Mutating a nanobody against an HNH nuclease domain-containing protein

The target is an HNH nuclease domain-containing protein, or possibly one domain of it.

Target sequence: MKYAKPKRINQVSKKRQEDNEIYKVIRQEFLSKEYNQKCFIEQCNKQATTIEHTRGRVGYADDWARENGITLFLDVRFWKPCCLEHNLELERNPELSKQYQLSRIHGGKKE

Starting nanobody sequence, with both chains numbered sequentially as shown: QVQLVESGGGLVQAGGSLRLSCAASGFTISNDPAHWYRQAPGKEREWVAAIGSSASNIHYADSVKGRFTISRDNAKNTVYLQMNSLKPEDTAVYYCNVLELTPDNYVYSYWGQGTQVTVSA

The two are predicted to dock like this:
Amino acid sequence: MKYAKPKRINQVSKKRQEDNEIYKVIRQEFLSKEYNQKCFIEQCNKQATTIEHTRGRVGYADDWARENGITLFLDVRFWKPCCLEHNLELERNPELSKQYQLSRIHGGKKE
Amino acid sequence: QVQLVESGGGLVQAGGSLRLSCAASGFTISNDPAHWYRQAPGKEREWVAAIGSSASNIHYADSVKGRFTISRDNAKNTVYLQMNSLKPEDTAVYYCNVLELTPDNYVYSYWGQGTQVTVSA
């Protein structure tokens, strides 16, 4: 059994710290929208209180996201409003998670 | 035509103050998150501050806490950054960003062209 080295946890990147702060702002605004008040799961009528990251949190969805530094964590195109119960169930149930995989969304900049 | 225009930059001595403005046209910013970023020469763009629609939804980078204040005036469709106790390391081009959230799963990210802030020792 290999000896595990102690982790140096003080090396959280400045980018990651910044993304966490940005997340706090966007999450609050996202969940405040009238169209995001209910859990997205079909026939669920519970209040949405969390974010389901339908494509995960790591990496980039496309070249646009990469060029703009928008990791999947912050890529609102793939967020869904979710109640806590279903958010936990989606983590535990891969078949349910696959059922709710979003189609590619027309997105990007109006530039 | 959607546009964000930053203004209010300039040259200031260390310890001085500046107020940046970010005026939006072609869309209304009152219900969307707004951010200030900055980029110094040879460095990656870094986040400075963010504001939502609620006064309780304001966050700052550690390097500017207590010195900078982000605010918005929805009647003027404008976001502000009041910068006090400026230091040479605050020298950068400052960019405004607004993230438009929509019900159809589109997300639009608008950027201004930036305004130069230079802080002399």

All structures here are modeled, and the changes in binding are estimates that no experiment has tested.

What does N57→V + S109→I do to the starting nanobody, our first parent? Predicted affinity stays about the same, so the parent is kept. In CDR2, valine still lies against the target's V25 and Q28 but loses asparagine's hydrogen bonds to E29 and the V25 backbone. In CDR3, isoleucine rests on the target's W64 and N68, where serine only grazed W64. A gain at one site may offset a loss at the other.

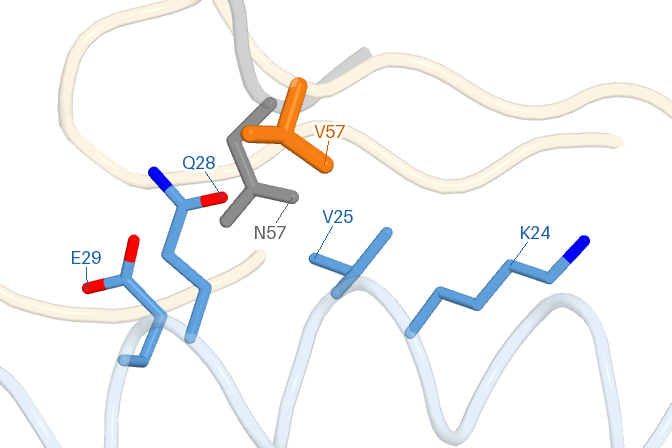
N57→V, with the old side chain in gray, the new one in orange, and target residues K24, V25, Q28 and E29 in blue. Only one of the repeated predictions is pictured each time, with dashes for its possible hydrogen bonds; the description keeps to bonds found in a majority of the models.

Does D104→E, in CDR3, make a difference? Computed binding is essentially unchanged, and the mutation is set aside. Glutamate carries the same charge on a longer side chain, and neither residue makes lasting contact with the target.

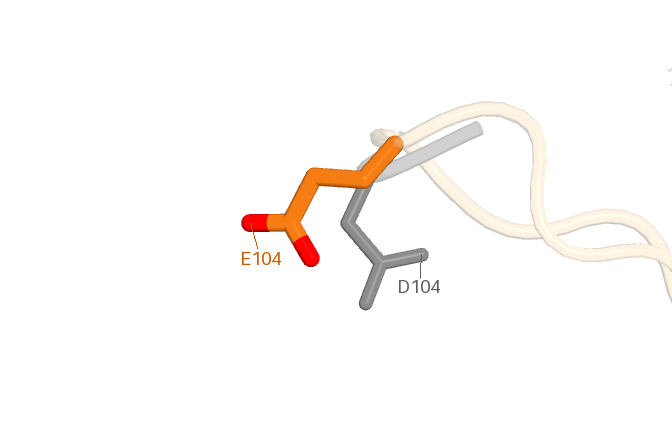
D104→E, with no target residue near enough to show.

How does the CDR3 pair P103→H + Y106→L fare? It matches the parent in silico and is not kept. Histidine leans on the target's Y35 as proline did, and binder position 106 has no stable partner before or after. The binder's P33 also loses contact with the target's I26, at no evident cost.

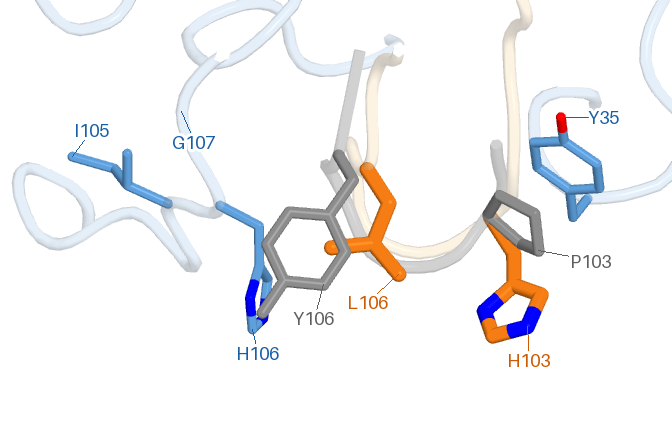
P103→H and Y106→L, shown with target residues Y35, I105, H106 and G107.

What happens with D32→S + N57→R? The design is predicted to bind more weakly, and the parent stays. Serine in CDR1 cannot maintain aspartate's salt bridge to the target's K33. Arginine stays against the target's V25 and Q28, but trades the hydrogen bonds to E29 and the V25 backbone for one to Q28. Either mutation could be responsible.

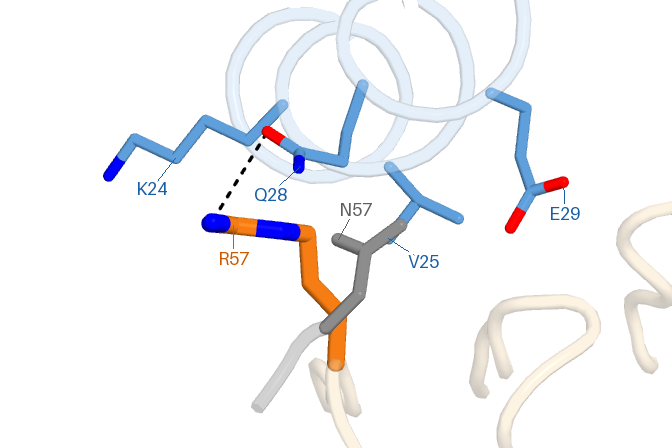
N57→R beside the target's K24, V25, Q28 and E29.

And N57→T + N105→Y? Computed binding goes down, so both are dropped. Threonine keeps the packing against the target's V25 and Q28, yet its hydroxyl does not reproduce asparagine's hydrogen bonds. In CDR3, tyrosine settles against the target's K80, where asparagine only brushed R77 and K80. The missing hydrogen bonds are a plausible cause, though the tyrosine may contribute.

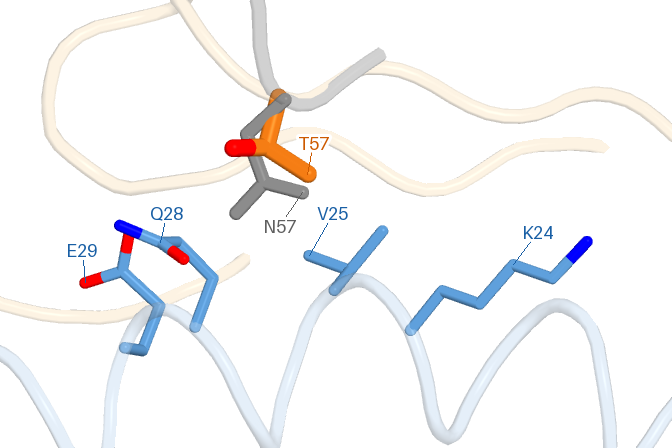
N57→T with target residues K24, V25, Q28 and E29.

What is the effect of Y110→I, at the end of CDR3? Predicted affinity holds level, and the parent is retained. Neither side chain engages the target steadily. The neighboring binder residue S109 picks up a hydrogen bond to the target's N68, with no clear benefit.

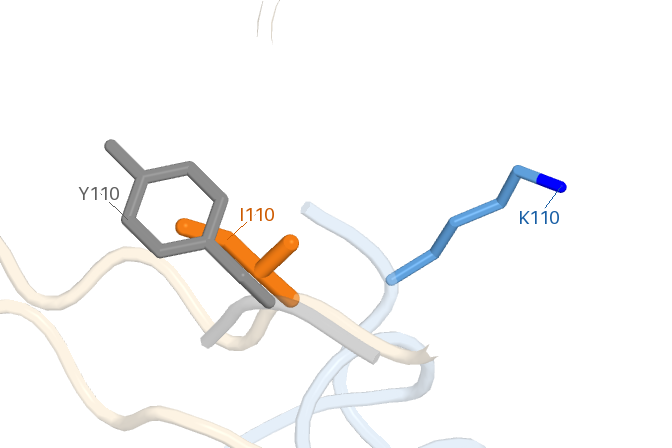
The binder's Y110→I near the target's K110.

How does N57→S + S109→D compare with the parent? It underperforms in silico and is discarded. The short serine loses asparagine's hydrogen bonds and hardly reaches the target's V25 and Q28. Aspartate at 109 gives up even the faint contact with the target's W64, whose aromatic ring is probably a poor partner for a negative charge. The two effects cannot be separated here.

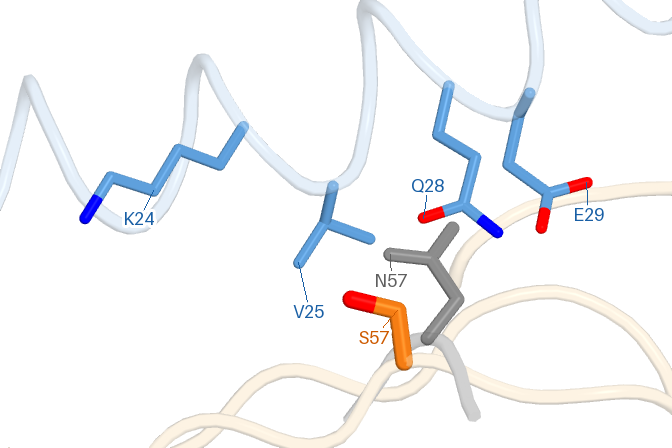
N57→S alongside K24, V25, Q28 and E29 of the target.

What comes of L99→Q + T102→L, both in CDR3? The pair is predicted to strengthen binding, and this design becomes the parent. L102 forms a backbone hydrogen bond to the target's Y35, which threonine only skimmed. Q99 gives up leucine's packing against the target's I26, touching I26 and I70 only lightly. Since the new bond involves backbone, the gain may reflect how the loop sits, but neither mutation can be credited alone.

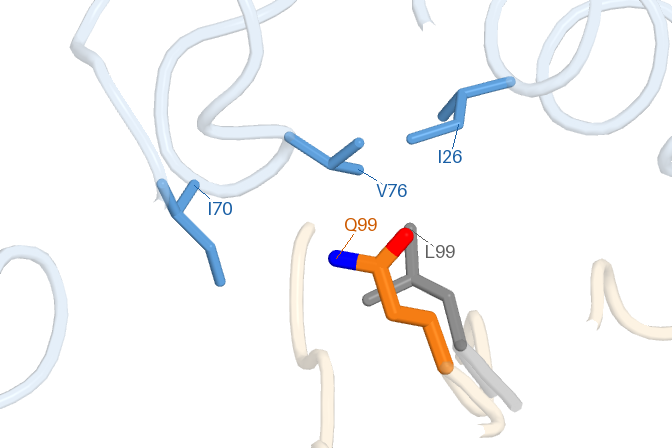
L99→Q with the target's I26, I70 and V76.

What does N57→D do by itself? Predicted affinity decreases sharply, and the mutation is rejected. In the current parent, N57 lies against the target's V25 and Q28 and hydrogen-bonds to Q28 and the V25 backbone. With aspartate, the nanobody cannot be placed reliably on the target. Aspartate has nearly the same shape, but it cannot donate a hydrogen bond and brings a negative charge near the target's E29, which may explain the size of the loss.

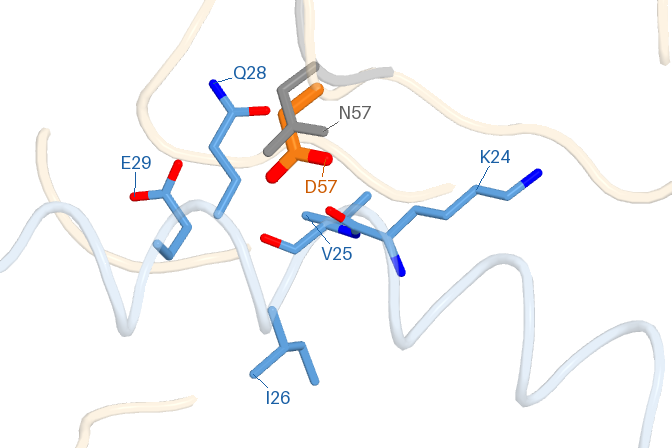
N57→D laid onto the parent's pose, with target residues K24, V25, I26, Q28 and E29.

How about I51→Y, also in CDR2? This design is predicted to bind far more weakly and is left behind. Both residues make only glancing contact with the target's V25, so the contacts do not explain the result. This position usually faces into the nanobody's core, where a bulky ring might distort the loop.

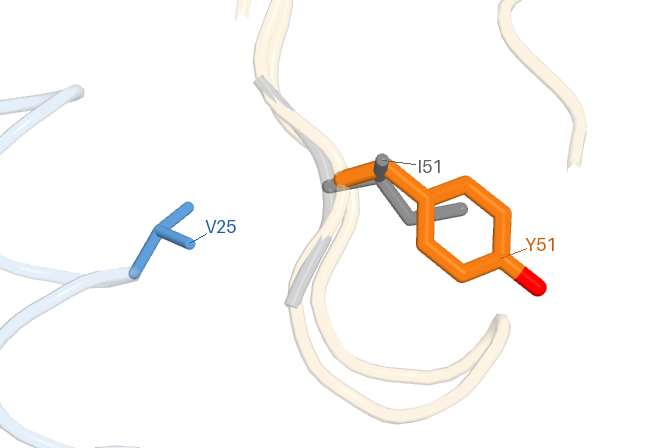
I51→Y near the target's V25.

Where does G52→S + S109→F lead? Computed binding goes up, and both mutations pass into a new parent. S109 had come to rest on the target's W64 and hydrogen-bond to N68. Phenylalanine instead lies against W64 and I70, a nonpolar patch that should suit an aromatic ring. Position 52 in CDR2 remains at the fringe of the target's V25 and E29. Elsewhere, the binder's N57 gains a hydrogen bond to the target's K24 backbone and Q99 meets the target's I26, while D32 loses its salt bridge to the target's K33. The ring is the more visible explanation, but it is not tested alone.

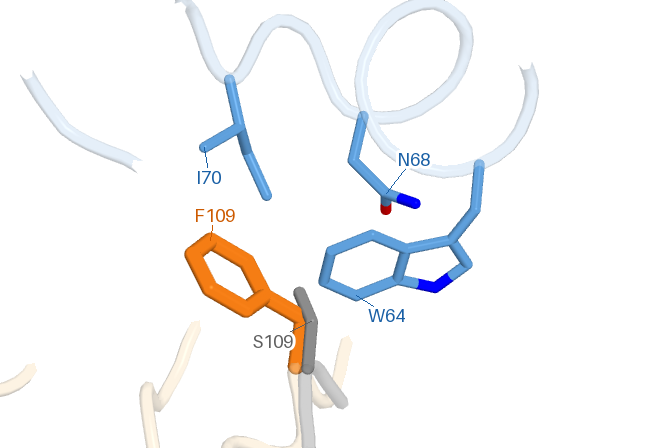
S109→F with target residues W64, N68 and I70.

What does this parent make of N57→D + L102→I? The design underperforms by a wide margin in silico and is not adopted. The nanobody is modeled in a different pose. D57 leaves the target's K24, V25 and Q28 to form a salt bridge with its K46 and touch L84. I102 meets the target's H53 and F73, whereas leucine lightly touched Y35. Such new contacts are probably a symptom of losing the original fit, in keeping with the earlier result for aspartate alone.

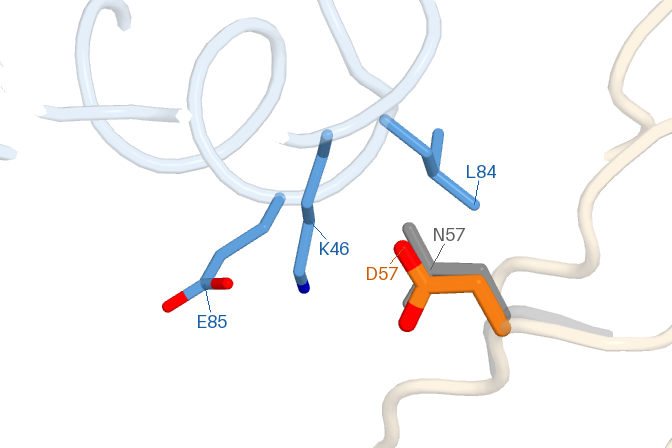
N57→D with the parent laid onto the new pose, showing target residues K46, L84 and E85.

What follows from P33→L + S52→R, in CDR1 and CDR2? Computed binding goes down steeply, so the parent stands. Proline sat against the target's I26 and E29, with serine just reaching V25 and E29. The mutant yields no dependable pose from which to read new contacts. Arginine may be too large for a site that accepts glycine and serine, though leucine could also fit badly.

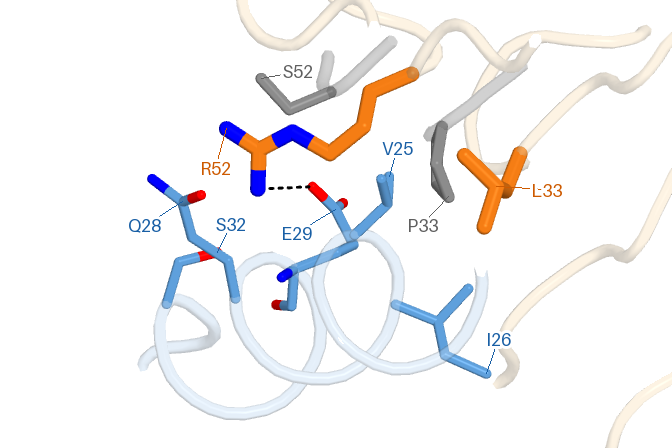
P33→L and S52→R with the target's V25, I26, Q28, E29 and S32.

How do S53→A + L101→P behave together? They are predicted to weaken binding greatly, and neither is kept. In the parent, S53 in CDR2 hydrogen-bonds to the target's E29 through both backbone and side chain. L101 in CDR3 nestles among the target's E29, K33 and V76, with a backbone hydrogen bond to Y35. No trustworthy complex emerges for the mutant. Alanine removes a hydroxyl, while proline removes a backbone NH and constrains the loop, so either could disrupt this region.

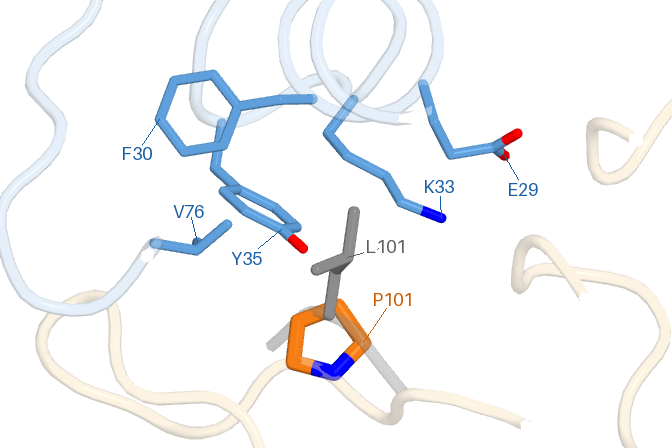
L101→P laid onto the parent's pose, with target residues E29, F30, K33, Y35 and V76.

What about P33→I alone, in CDR1? It outperforms the parent in silico and takes its place. Isoleucine contacts the target's I26 and E29 just as proline did, while the target's K33 loses its backbone hydrogen bond with the binder's N31 and its packing with L101. The contacts offer no clear reason for the gain, though the branched side chain may fit I26 more snugly. Proline is evidently dispensable, which casts more suspicion on arginine in the earlier pair without clearing leucine.

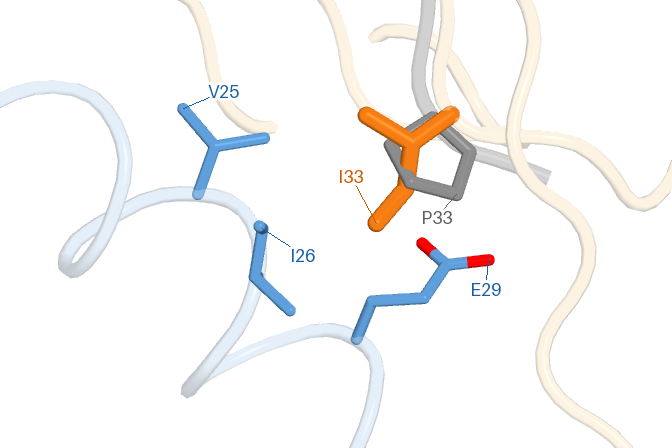
P33→I beside the target's V25, I26 and E29.

Does A34→G + Y106→R change the picture? Predicted affinity is about the same, and the parent remains. Neither position 34 in CDR1 nor 106 in CDR3 holds a lasting contact with the target, before or after. The binder's W47 loses its backbone hydrogen bond to the target's E18 without a noticeable penalty.

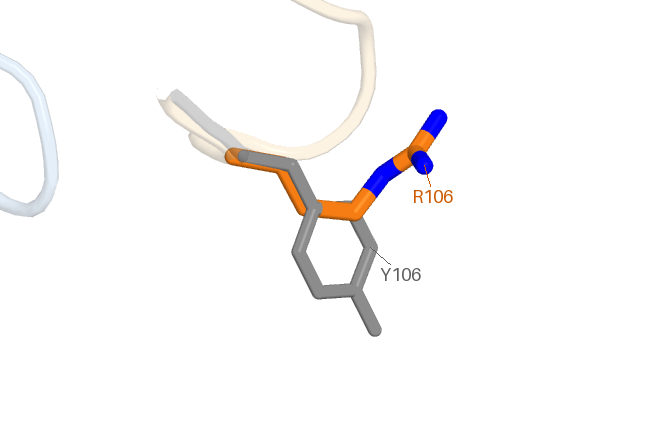
Y106→R, with no target residue within drawing range.

The best design overall carries P33→I + G52→S + L99→Q + T102→L + S109→F. It is predicted to bind much more tightly than the starting nanobody, and its interface is modeled with confidence.

Final sequence: QVQLVESGGGLVQAGGSLRLSCAASGFTISNDIAHWYRQAPGKEREWVAAISSSASNIHYADSVKGRFTISRDNAKNTVYLQMNSLKPEDTAVYYCNVQELLPDNYVYFYWGQGTQVTVSA

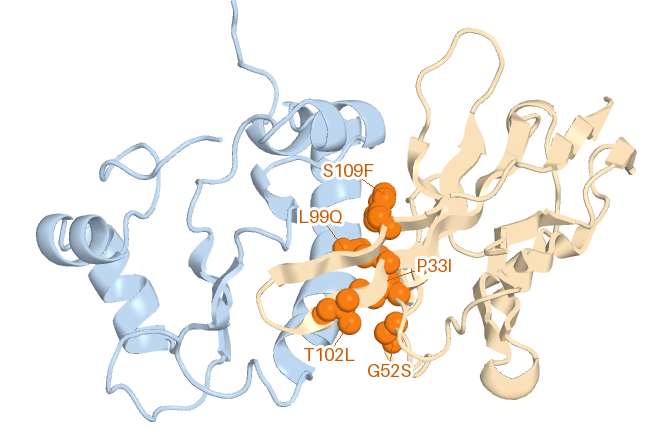
The final complex, with the target in pale blue, the binder in pale orange, and side chains that differ from the start as orange spheres.

What, then, does this target want from a binder? The predictions favor covering its helical surface from K14 to F30 with nonpolar packing and well-placed hydrogen bonds. In the binder's framework, E46 pairs with the target's K14, and W47 lies across E18, E21 and I22. The binder's A50 and H59 cover the target's V25, with H59 also bonding to E21. These positions are never varied, so their importance is inferred from the models. Further along, the favored binder has isoleucine at 33 against the target's I26, a small residue at 52, serine at 53 bonding to the target's E29, and asparagine at 57 bonding to the target's Q28 and K24 backbone. No design that replaces N57 outperforms its parent in silico.

In CDR3, the predictions favor leucine at 101 against the target's F30 and V76, the Q99 and L102 combination, and a large nonpolar residue at 109 against the target's W64 and I70. In the final model, the binder's P103 rests on the target's Y35, its N105 bonds to the target's K80 and the V76 and W79 backbone, and its W111 bonds to the target's N68.

The predictions argue most directly against aspartate at binder position 57 and tyrosine at 51, and also strongly against P33→L + S52→R and S53→A + L101→P. Designs that alter binder positions 34, 104, 106 or 110, which lack stable target contacts, leave predicted affinity about where it was.